# Mutating a minibinder against a rhodanese-like domain

The binder covers a surface of short helices and loops, with aromatic, aliphatic and charged side chains, on a rhodanese-like domain-containing protein from Alphaproteobacteria. All structures and binding effects here are model predictions, so experiments might show otherwise.

Target sequence: MAKGYKHLLAEAEAVIKSVTSDEMAVQFQNDSVVMVDIRDPRELEREGMIPDAFHAPRGMLEFWIDPESPYHKPRFSEAKTYVFYCASGWRSLLAAKVAQEMGLDARSLLGGFNEWKKAGNPVAERAVRGG

Starting 84-residue binder: MKRRRLSLEGLPAAELAEMISSASYWIRNYADEDAKDVKAYKEFRTWLFEALANPGKAEFYPGEIEPLSEEEADAYLRANGIDV

Modelled complex:
């Protein structure tokens, strides 16, 4: 059978270090860490984001990470720990595996933005351009 | 046994459509943040349209595809029932 999402998640869990919201609440603004929000912009508009997180929507991620891409973002060349997050942690676990394969020190936020908010951690608003 | 498209390279048509919708939403609403990001989003969306039309193709290279015009992309969105 072709791999399903459960198999893909299990493979990513085997090679990606997940970190908790409690761990990242004390670390998320450390200069050695970049929190990376991979969600759709509409999710940020509705629910906010982790303060100072770098928004790198999942659809652009490989183009922004790859230093040979004409769309490379210098943020991904800073030799830092990149903690990827989404709403629940599923998408970010898979994204972190891709990022690690592309050479980043990549982690995934366990429980995602949902657990971050549930724990009472800081949330920033995303301003909508034009409105 | 039939092959299912659940890998990142063989994403199901519904997931490709969602990615196209997200890219189109960004283009419409966040285009003034960075002009080079707008071009990248338009190129990526064009690749997604091609992947939707040709399931199983996984490889593309940035800068090697001419982006659809917004009129062409909007027509494609309508033809495929993709909401933005």
């Amino acid at each position: 059978m072709a791999k399903g999402y459960k198999h893909l998640l299990a493979e990513a869990e085997a090679v990606i270090k997940s970190v908790t919201s409690d761990e990242m609440a004390v670390q998320f603004q450390n200069d050695s860490v970049v929190m990376v929000d991979i969600r759709d912009p509409r999710e940020l508009e509705r629910e906010g984001m982790i303060p100072d997180a770098f928004h790198a929507p999942r659809g652009m991620l490989e183009f922004w990470i790859d230093p040979e891409s004409p769309y490379h973002k210098p943020r991904f060349s800073e030799a830092k720990t990149y903690v990827f997050y989404c709403a629940s942690g599923w998408r970010s676990l898979l994204a972190a595996k891709v990022a690690q394969e592309m050479g980043l020190d990549a982690r995934s936020l366990l429980g995602g933005f949902n657990e971050w908010k549930k724990a009472g951690n800081p949330v920033a608003e995303r301003a909508v351009r034009g409105g | 046994m039939k092959r299912r498209r659940l890998s990142l390279e063989g994403l199901p048509a519904a997931e490709l459509a969602e990615m196209i919708s997200s890219a189109s939403y960004w283009i419409r609403n966040y285009a003034d943040e960075d002009a080079k990001d707008v071009k990248a989003y338009k190129e990526f969306r064009t690749w997604l349209f091609e992947a939707l039309a040709n399931p199983g193709k996984a490889e593309f290279y940035p800068g090697e595809i001419e982006p659809l015009s917004e009129e062409e992309a909007d027509a494609y969105l309508r033809a495929n029932g993709i909401d933005v």

Each step mutates the working design, the best binder so far, and is compared with it. Residues belong to the binder unless assigned to the target.

## Step 1: L6→G + Y25→F + Y30→K + A40→F

Q: The starting binder has no reliable placement, so its contacts are unknown. What do these mutations do?

A: They are predicted to be damaging and are dropped. The binder remains unplaced, leaving no contacts to explain why.

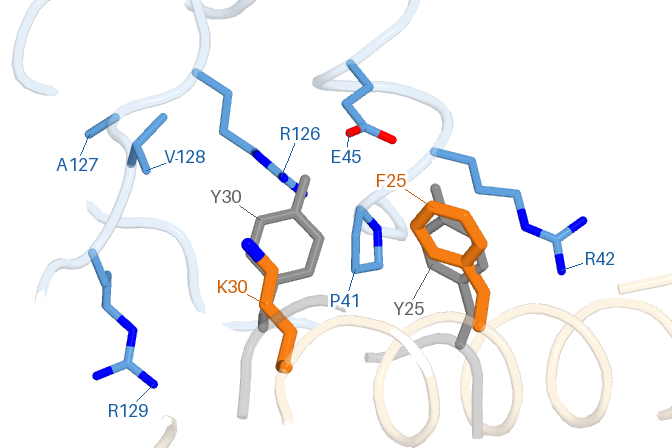
Y25→F + Y30→K near target R42, E45 and R126, with old side chains gray, new ones orange and the target blue. Each close-up shows one of several predicted models, with close polar atoms joined by dashes; the description keeps to bonds found in a majority of the models.

## Step 2: R3→V + Y30→L

Q: What if two loop residues, also without known contacts, become aliphatic?

A: This variant is predicted to bind more weakly and is discarded. Again, no dependable complex emerges.

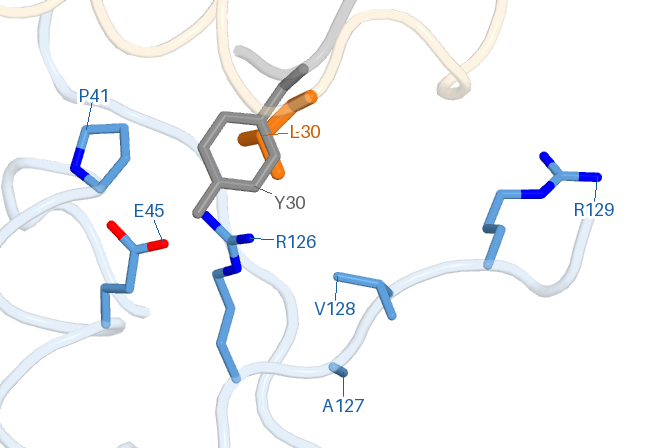
Y30→L near target E45 and R126.

## Step 3: S7→T + D32→V

Q: How do β-branched side chains fare at two more positions with unknown partners?

A: They are predicted to be tolerated, changing little. The placement stays uncertain, and the starting binder remains the working design.

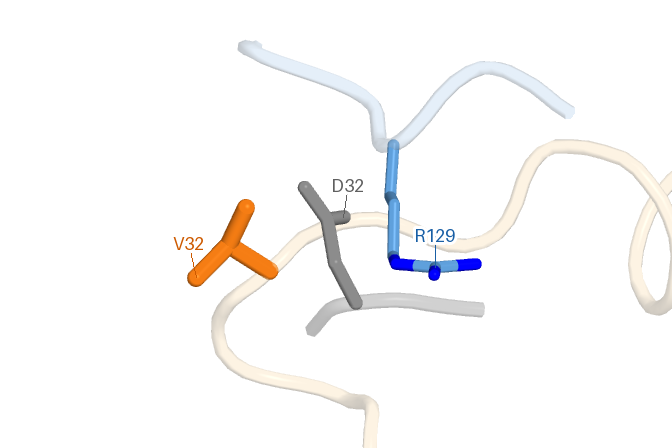
D32→V near target R129.

## Step 4: E9→Q + F44→V

Q: Neither residue has established contacts. What follows from removing a charge in helix 1 and a ring in helix 3?

A: The variant is predicted to bind far more tightly and becomes the working design. It now docks convincingly, with V44 against target G59, M60 and F63, while Q9 only grazes target L8. Valine may fit where phenylalanine is too bulky, though neither mutation is tested alone.

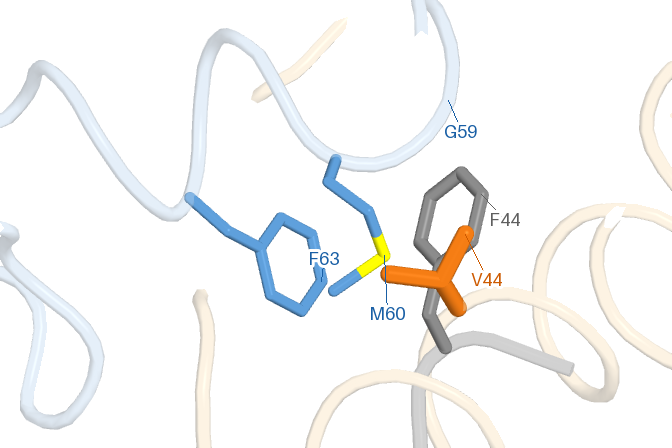
F44→V beside target G59, M60 and F63.

## Step 5: M1→H + S21→E + E33→D

Q: On the target, M1 brushes E68, S21 hydrogen-bonds to R42, and E33 forms a salt bridge with R126. Can they be exchanged?

A: Doing so is predicted to be severely damaging, and the variant is rejected. Reliable docking disappears. Aspartate may be too short for the bridge, and E21 may be repelled by target D40.

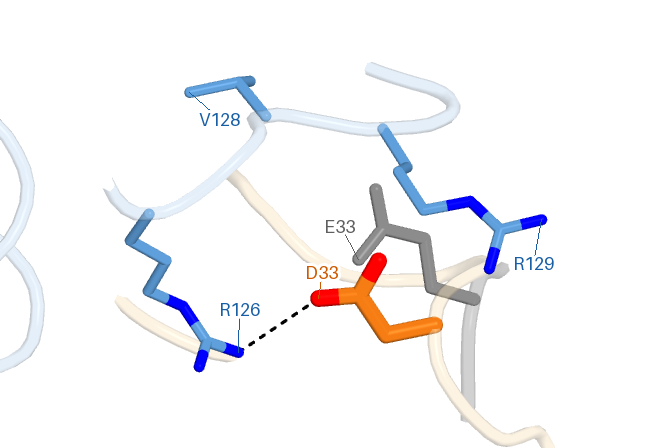
E33→D near target R126, V128 and R129.

## Step 6: R5→W + L6→K + A23→L + Y41→F

Q: R5 and A23 have no lasting partners, L6 rests on target E62, and Y41 on target M60 and W64. What does this set do?

A: It is predicted to be advantageous and is carried forward. The binder shifts, and K6 makes no steady contact. W5 packs on target F63 and hydrogen-bonds to target D66. L23 covers target P57 and M60, while F41 adds target P57 to its partners.

Elsewhere, W26 gains target H55 and P57, and S7 bonds to target E62, although E43, V44 and F60 each lose a contact. Burying more nonpolar surface probably helps, but the credit cannot be divided.

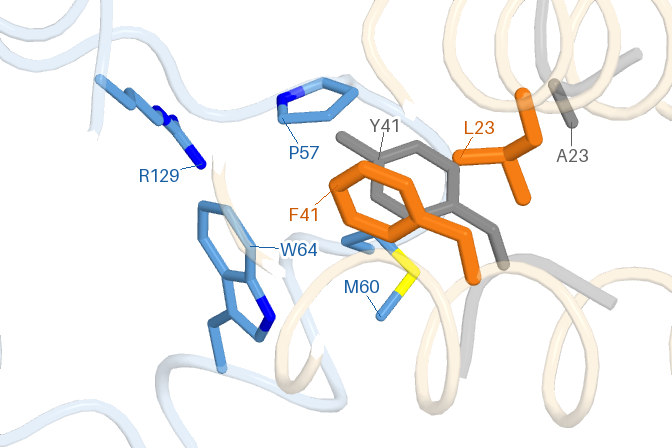
Y41→F + A23→L beside target P57, M60 and W64.

## Step 7: G10→N + F60→N + Y76→K

Q: None of these residues steadily touches the target. Does replacing them matter?

A: The variant is predicted to bind more tightly and becomes the working design. The new residues make no steady contacts either, so the interface does not explain the gain.

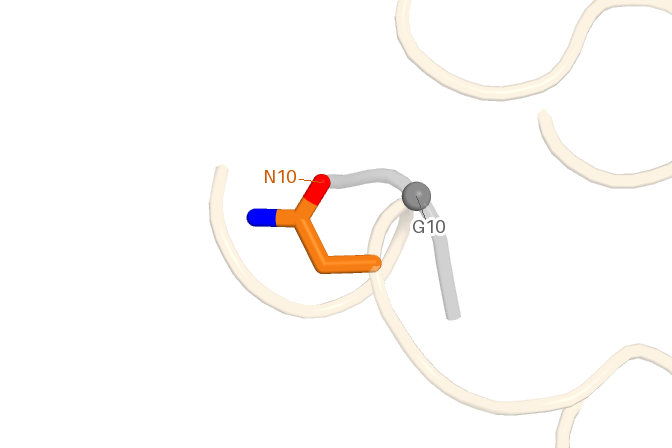
G10→N, with no target residue close enough to draw.

## Step 8: F41→L + P62→H + V84→Y

Q: On the target, F41 spans P57, M60 and W64, P62 rests on F63 and Y71, and V84 skims R42. How do the replacements fare?

A: Together they are predicted to be damaging and are dropped. L41 keeps only target M60, H62 loses both partners, and Y84 still only skims. The lost packing seems to outweigh R4's new salt bridge to target D66 and contact with target E68.

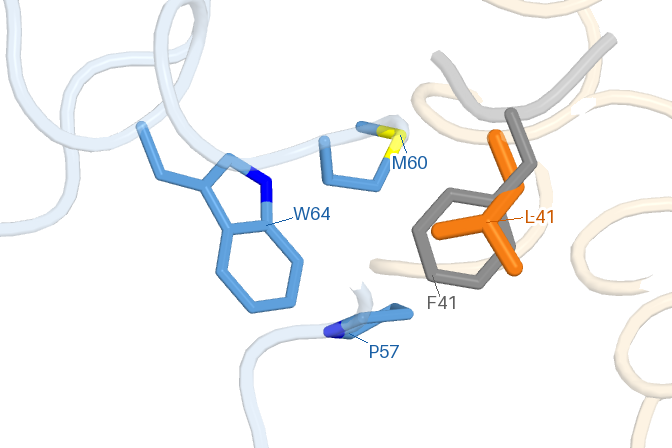
F41→L beside target P57, M60 and W64.

## Step 9: L8→V + Y30→Q + F41→I

Q: L8 packs on target E62 and F63, while Y30 hydrogen-bonds to target E45 and leans on target R126. What if both change along with the F41 ring?

A: The result is predicted to bind far more weakly and is discarded. V8 retains only target E62, I41 only target M60, and Q30 nothing. W26 trades target H55 for W64. The smaller side chains probably cannot reach as far.

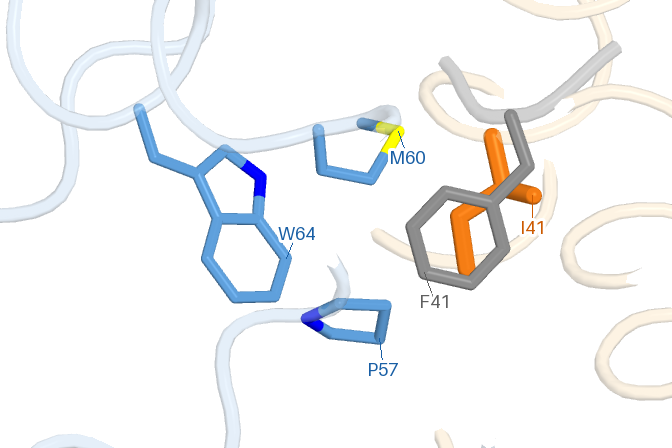
F41→I beside target P57, M60 and W64.

## Step 10: L8→Q + S21→E

Q: What if L8, against target E62 and F63, becomes polar, and S21, bonded to target R42, becomes acidic?

A: The pair is predicted to be damaging and is not kept. Q8 hydrogen-bonds to target E62 and the G59 backbone but leaves target F63. E21 forms a salt bridge with target R42, yet sits near the like charge of target D40. Lost packing and repulsion may cancel the polar gains.

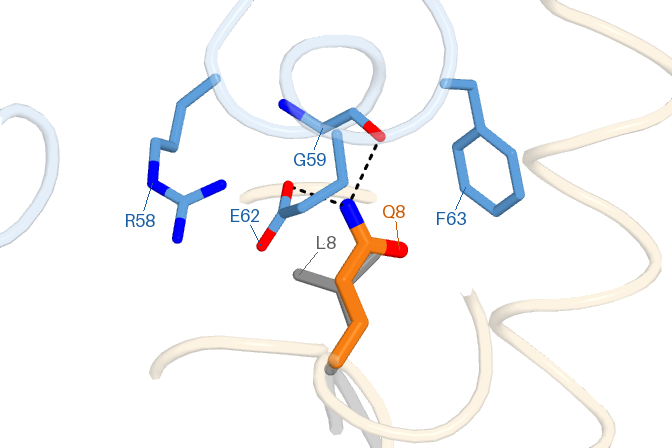
L8→Q beside target G59, E62 and F63.

## Step 11: W5→R + F41→Y + V44→F + K76→Y

Q: On the target, W5 touches F63, F41 covers P57, M60 and W64, and V44 meets M60, F63 and Y71, while K76 has no partner. What does restoring the starting residues do?

A: This variant is predicted to bind much more weakly and is rejected. It no longer docks reliably. The other three starting residues allowed docking in step 4, which points toward crowding by F44.

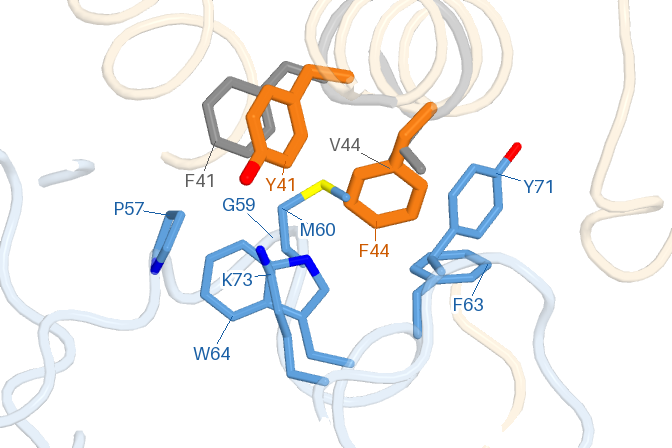
V44→F + F41→Y near target M60, F63, W64 and Y71.

## Step 12: L8→E + E43→I + V44→L

Q: L8 lies on target E62 and F63, E43 bonds to and packs on target Y71, and V44 sits among target M60, F63 and Y71. What do these swaps bring?

A: They are predicted to be highly damaging and are dropped. No trustworthy placement survives. Plausibly E8 repels target E62, I43 forfeits the hydrogen bond, and L44 fits poorly.

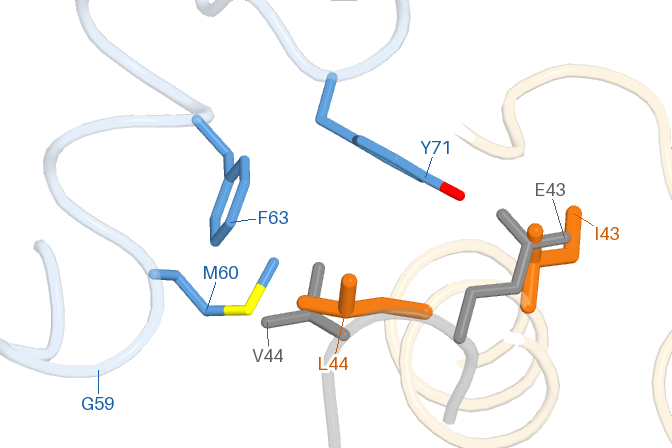
V44→L + E43→I near target M60, F63 and Y71.

## Step 13: W5→F + F41→H + V44→I + W47→F

Q: W5 and V44 flank target F63, F41 reaches target P57, M60 and W64, and W47 has no steady partner. How do similar shapes perform?

A: The variant is predicted to bind more weakly, so the working design stays. I44 keeps valine's partners, F5 packs on target E62, F63 and D66, and F47 reaches target F63. S7 and Y61 also gain contacts. However, the polar H41 holds only target M60, and W26 leaves target H55 and P57, which may explain the decline.

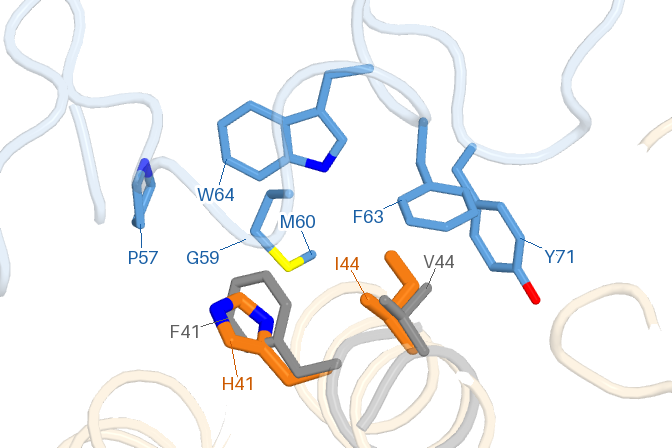
V44→I + F41→H near target P57, M60, F63 and W64.

## Step 14: L8→Y + Y25→H + E33→D

Q: On the target, L8 touches E62 and F63, Y25 lies along P41, R42 and E45 while bonding to E45, and E33 grazes R126 and V128 to G130. What happens when all three change?

A: The set is predicted to be severely damaging and is discarded. Yet H25 keeps its contacts, D33 packs on target R129, and Y8 adds hydrogen bonds to target E62 and the backbone of target R58 and G59. The contacts do not account for the loss.

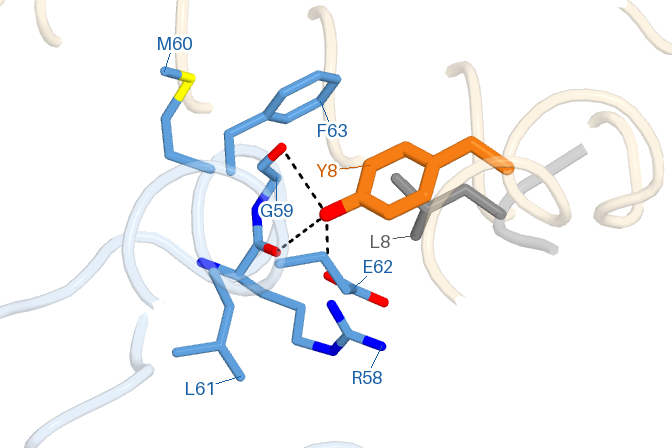
L8→Y beside target R58, G59, E62 and F63.

## Step 15: S22→R + E33→S + K36→Y + V44→I

Q: S22 hydrogen-bonds to target D40, E33 skims the target's tail, K36 has no partner, and V44 contacts target M60, F63 and Y71. What is the combined effect?

A: The variant is predicted to bind far more weakly and is rejected. Its placement becomes uncertain. I44 docks in step 13, so suspicion falls more on the others, perhaps a long R22 beside target R42.

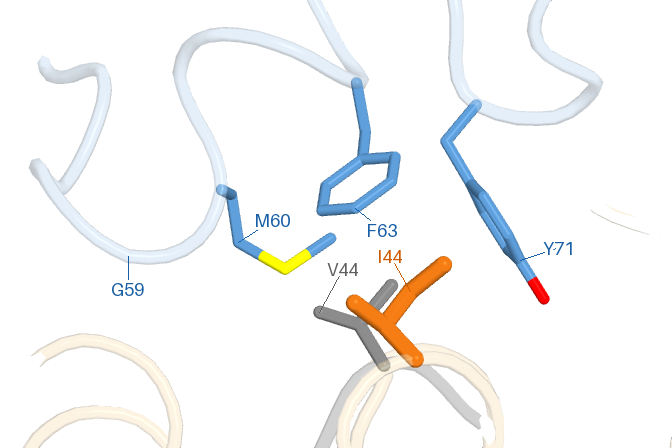
V44→I near target M60, F63 and Y71.

## Step 16: Y25→F + E33→Y + D37→V + E43→F

Q: Y25 and E43 hydrogen-bond to target E45 and Y71 respectively, D37 pairs with target K73, and E33 brushes the target's tail. What do more hydrophobic residues do here?

A: They are predicted to be very damaging and are not retained. Dependable docking is lost, probably because two hydrogen bonds and a salt bridge go at once.

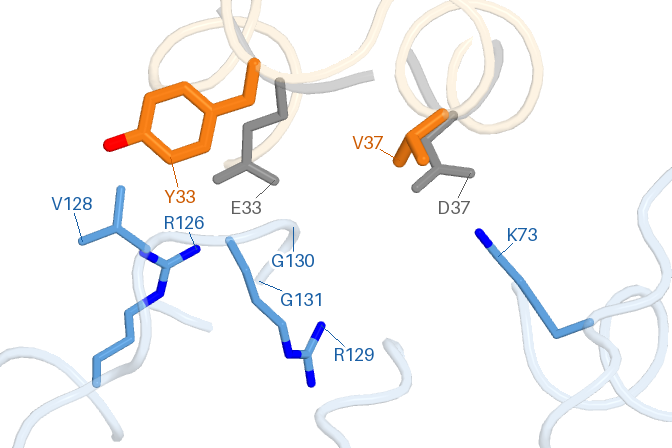
E33→Y + D37→V near target K73, R126 and R129.

## Step 17: S22→W + D83→N

Q: S22 bonds to target D40, and D83 lightly touches target R42. How do a large ring and an amide compare?

A: This pair is predicted to bind more weakly and is dropped. W22 packs on target D40, P41, H55 and P57 and bonds to the backbone of target R39, while N83 stays marginal. Losing serine's bond, or an acid near target R42, may cost more than the packing returns.

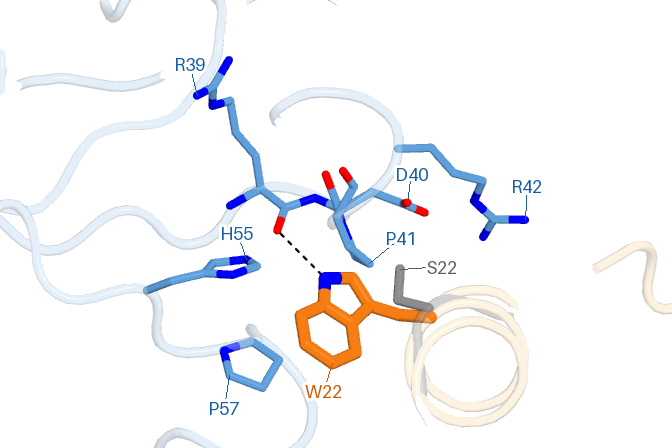
S22→W beside target D40, P41, H55 and P57.

## Step 18: M19→Y + W26→N + Y30→I

Q: On the target, M19 covers R58 and G59, W26 covers P41, H55 and P57, and Y30 engages E45 and R126. What follows from replacing them?

A: The change is predicted to be strongly damaging and is discarded. The binder cannot be placed with confidence, perhaps because N26 and I30 give up broad ring surfaces and a hydrogen bond.

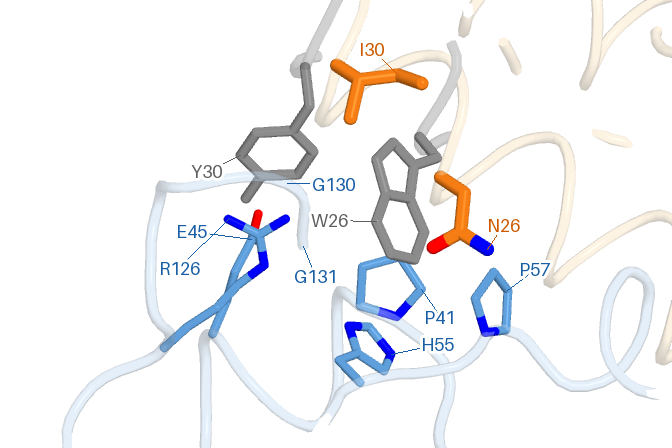
W26→N + Y30→I near target P41, E45, H55 and P57.

## The resulting design

The best design comes from step 7 and carries the mutations of steps 4, 6 and 7. It is predicted to bind far more tightly than the start, with a confidently modelled interface.

Final sequence: MKRRWKSLQNLPAAELAEMISSLSYWIRNYADEDAKDVKAFKEVRTWLFEALANPGKAENYPGEIEPLSEEEADAKLRANGIDV

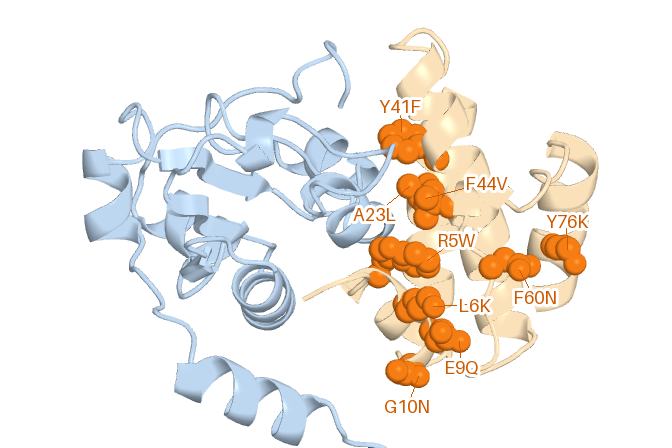
The final complex, with the target pale blue, the binder pale orange and mutated side chains as orange spheres.

## What this target wants

The predictions favor nonpolar coverage of target P57, M60, F63 and W64. That means a compact valine at binder position 44, phenylalanine at 41, leucines at 8 and 23, and tryptophans at 5 and 26, with P62 against target F63 and Y71.

Around this core, they favor matched polar partners: small serines at 21 and 22 for target R42 and D40, tyrosines at 25 and 30 for target E45, D37 for target K73, and E43 for target Y71.

They disfavor a ring at 44, smaller side chains at 41, and acids near target D40 or E62. Every variant replacing E33 also fares much worse, despite its light final contacts. Because mutations always come in groups, these preferences are inferences, and extra contacts alone do not ensure tighter predicted binding.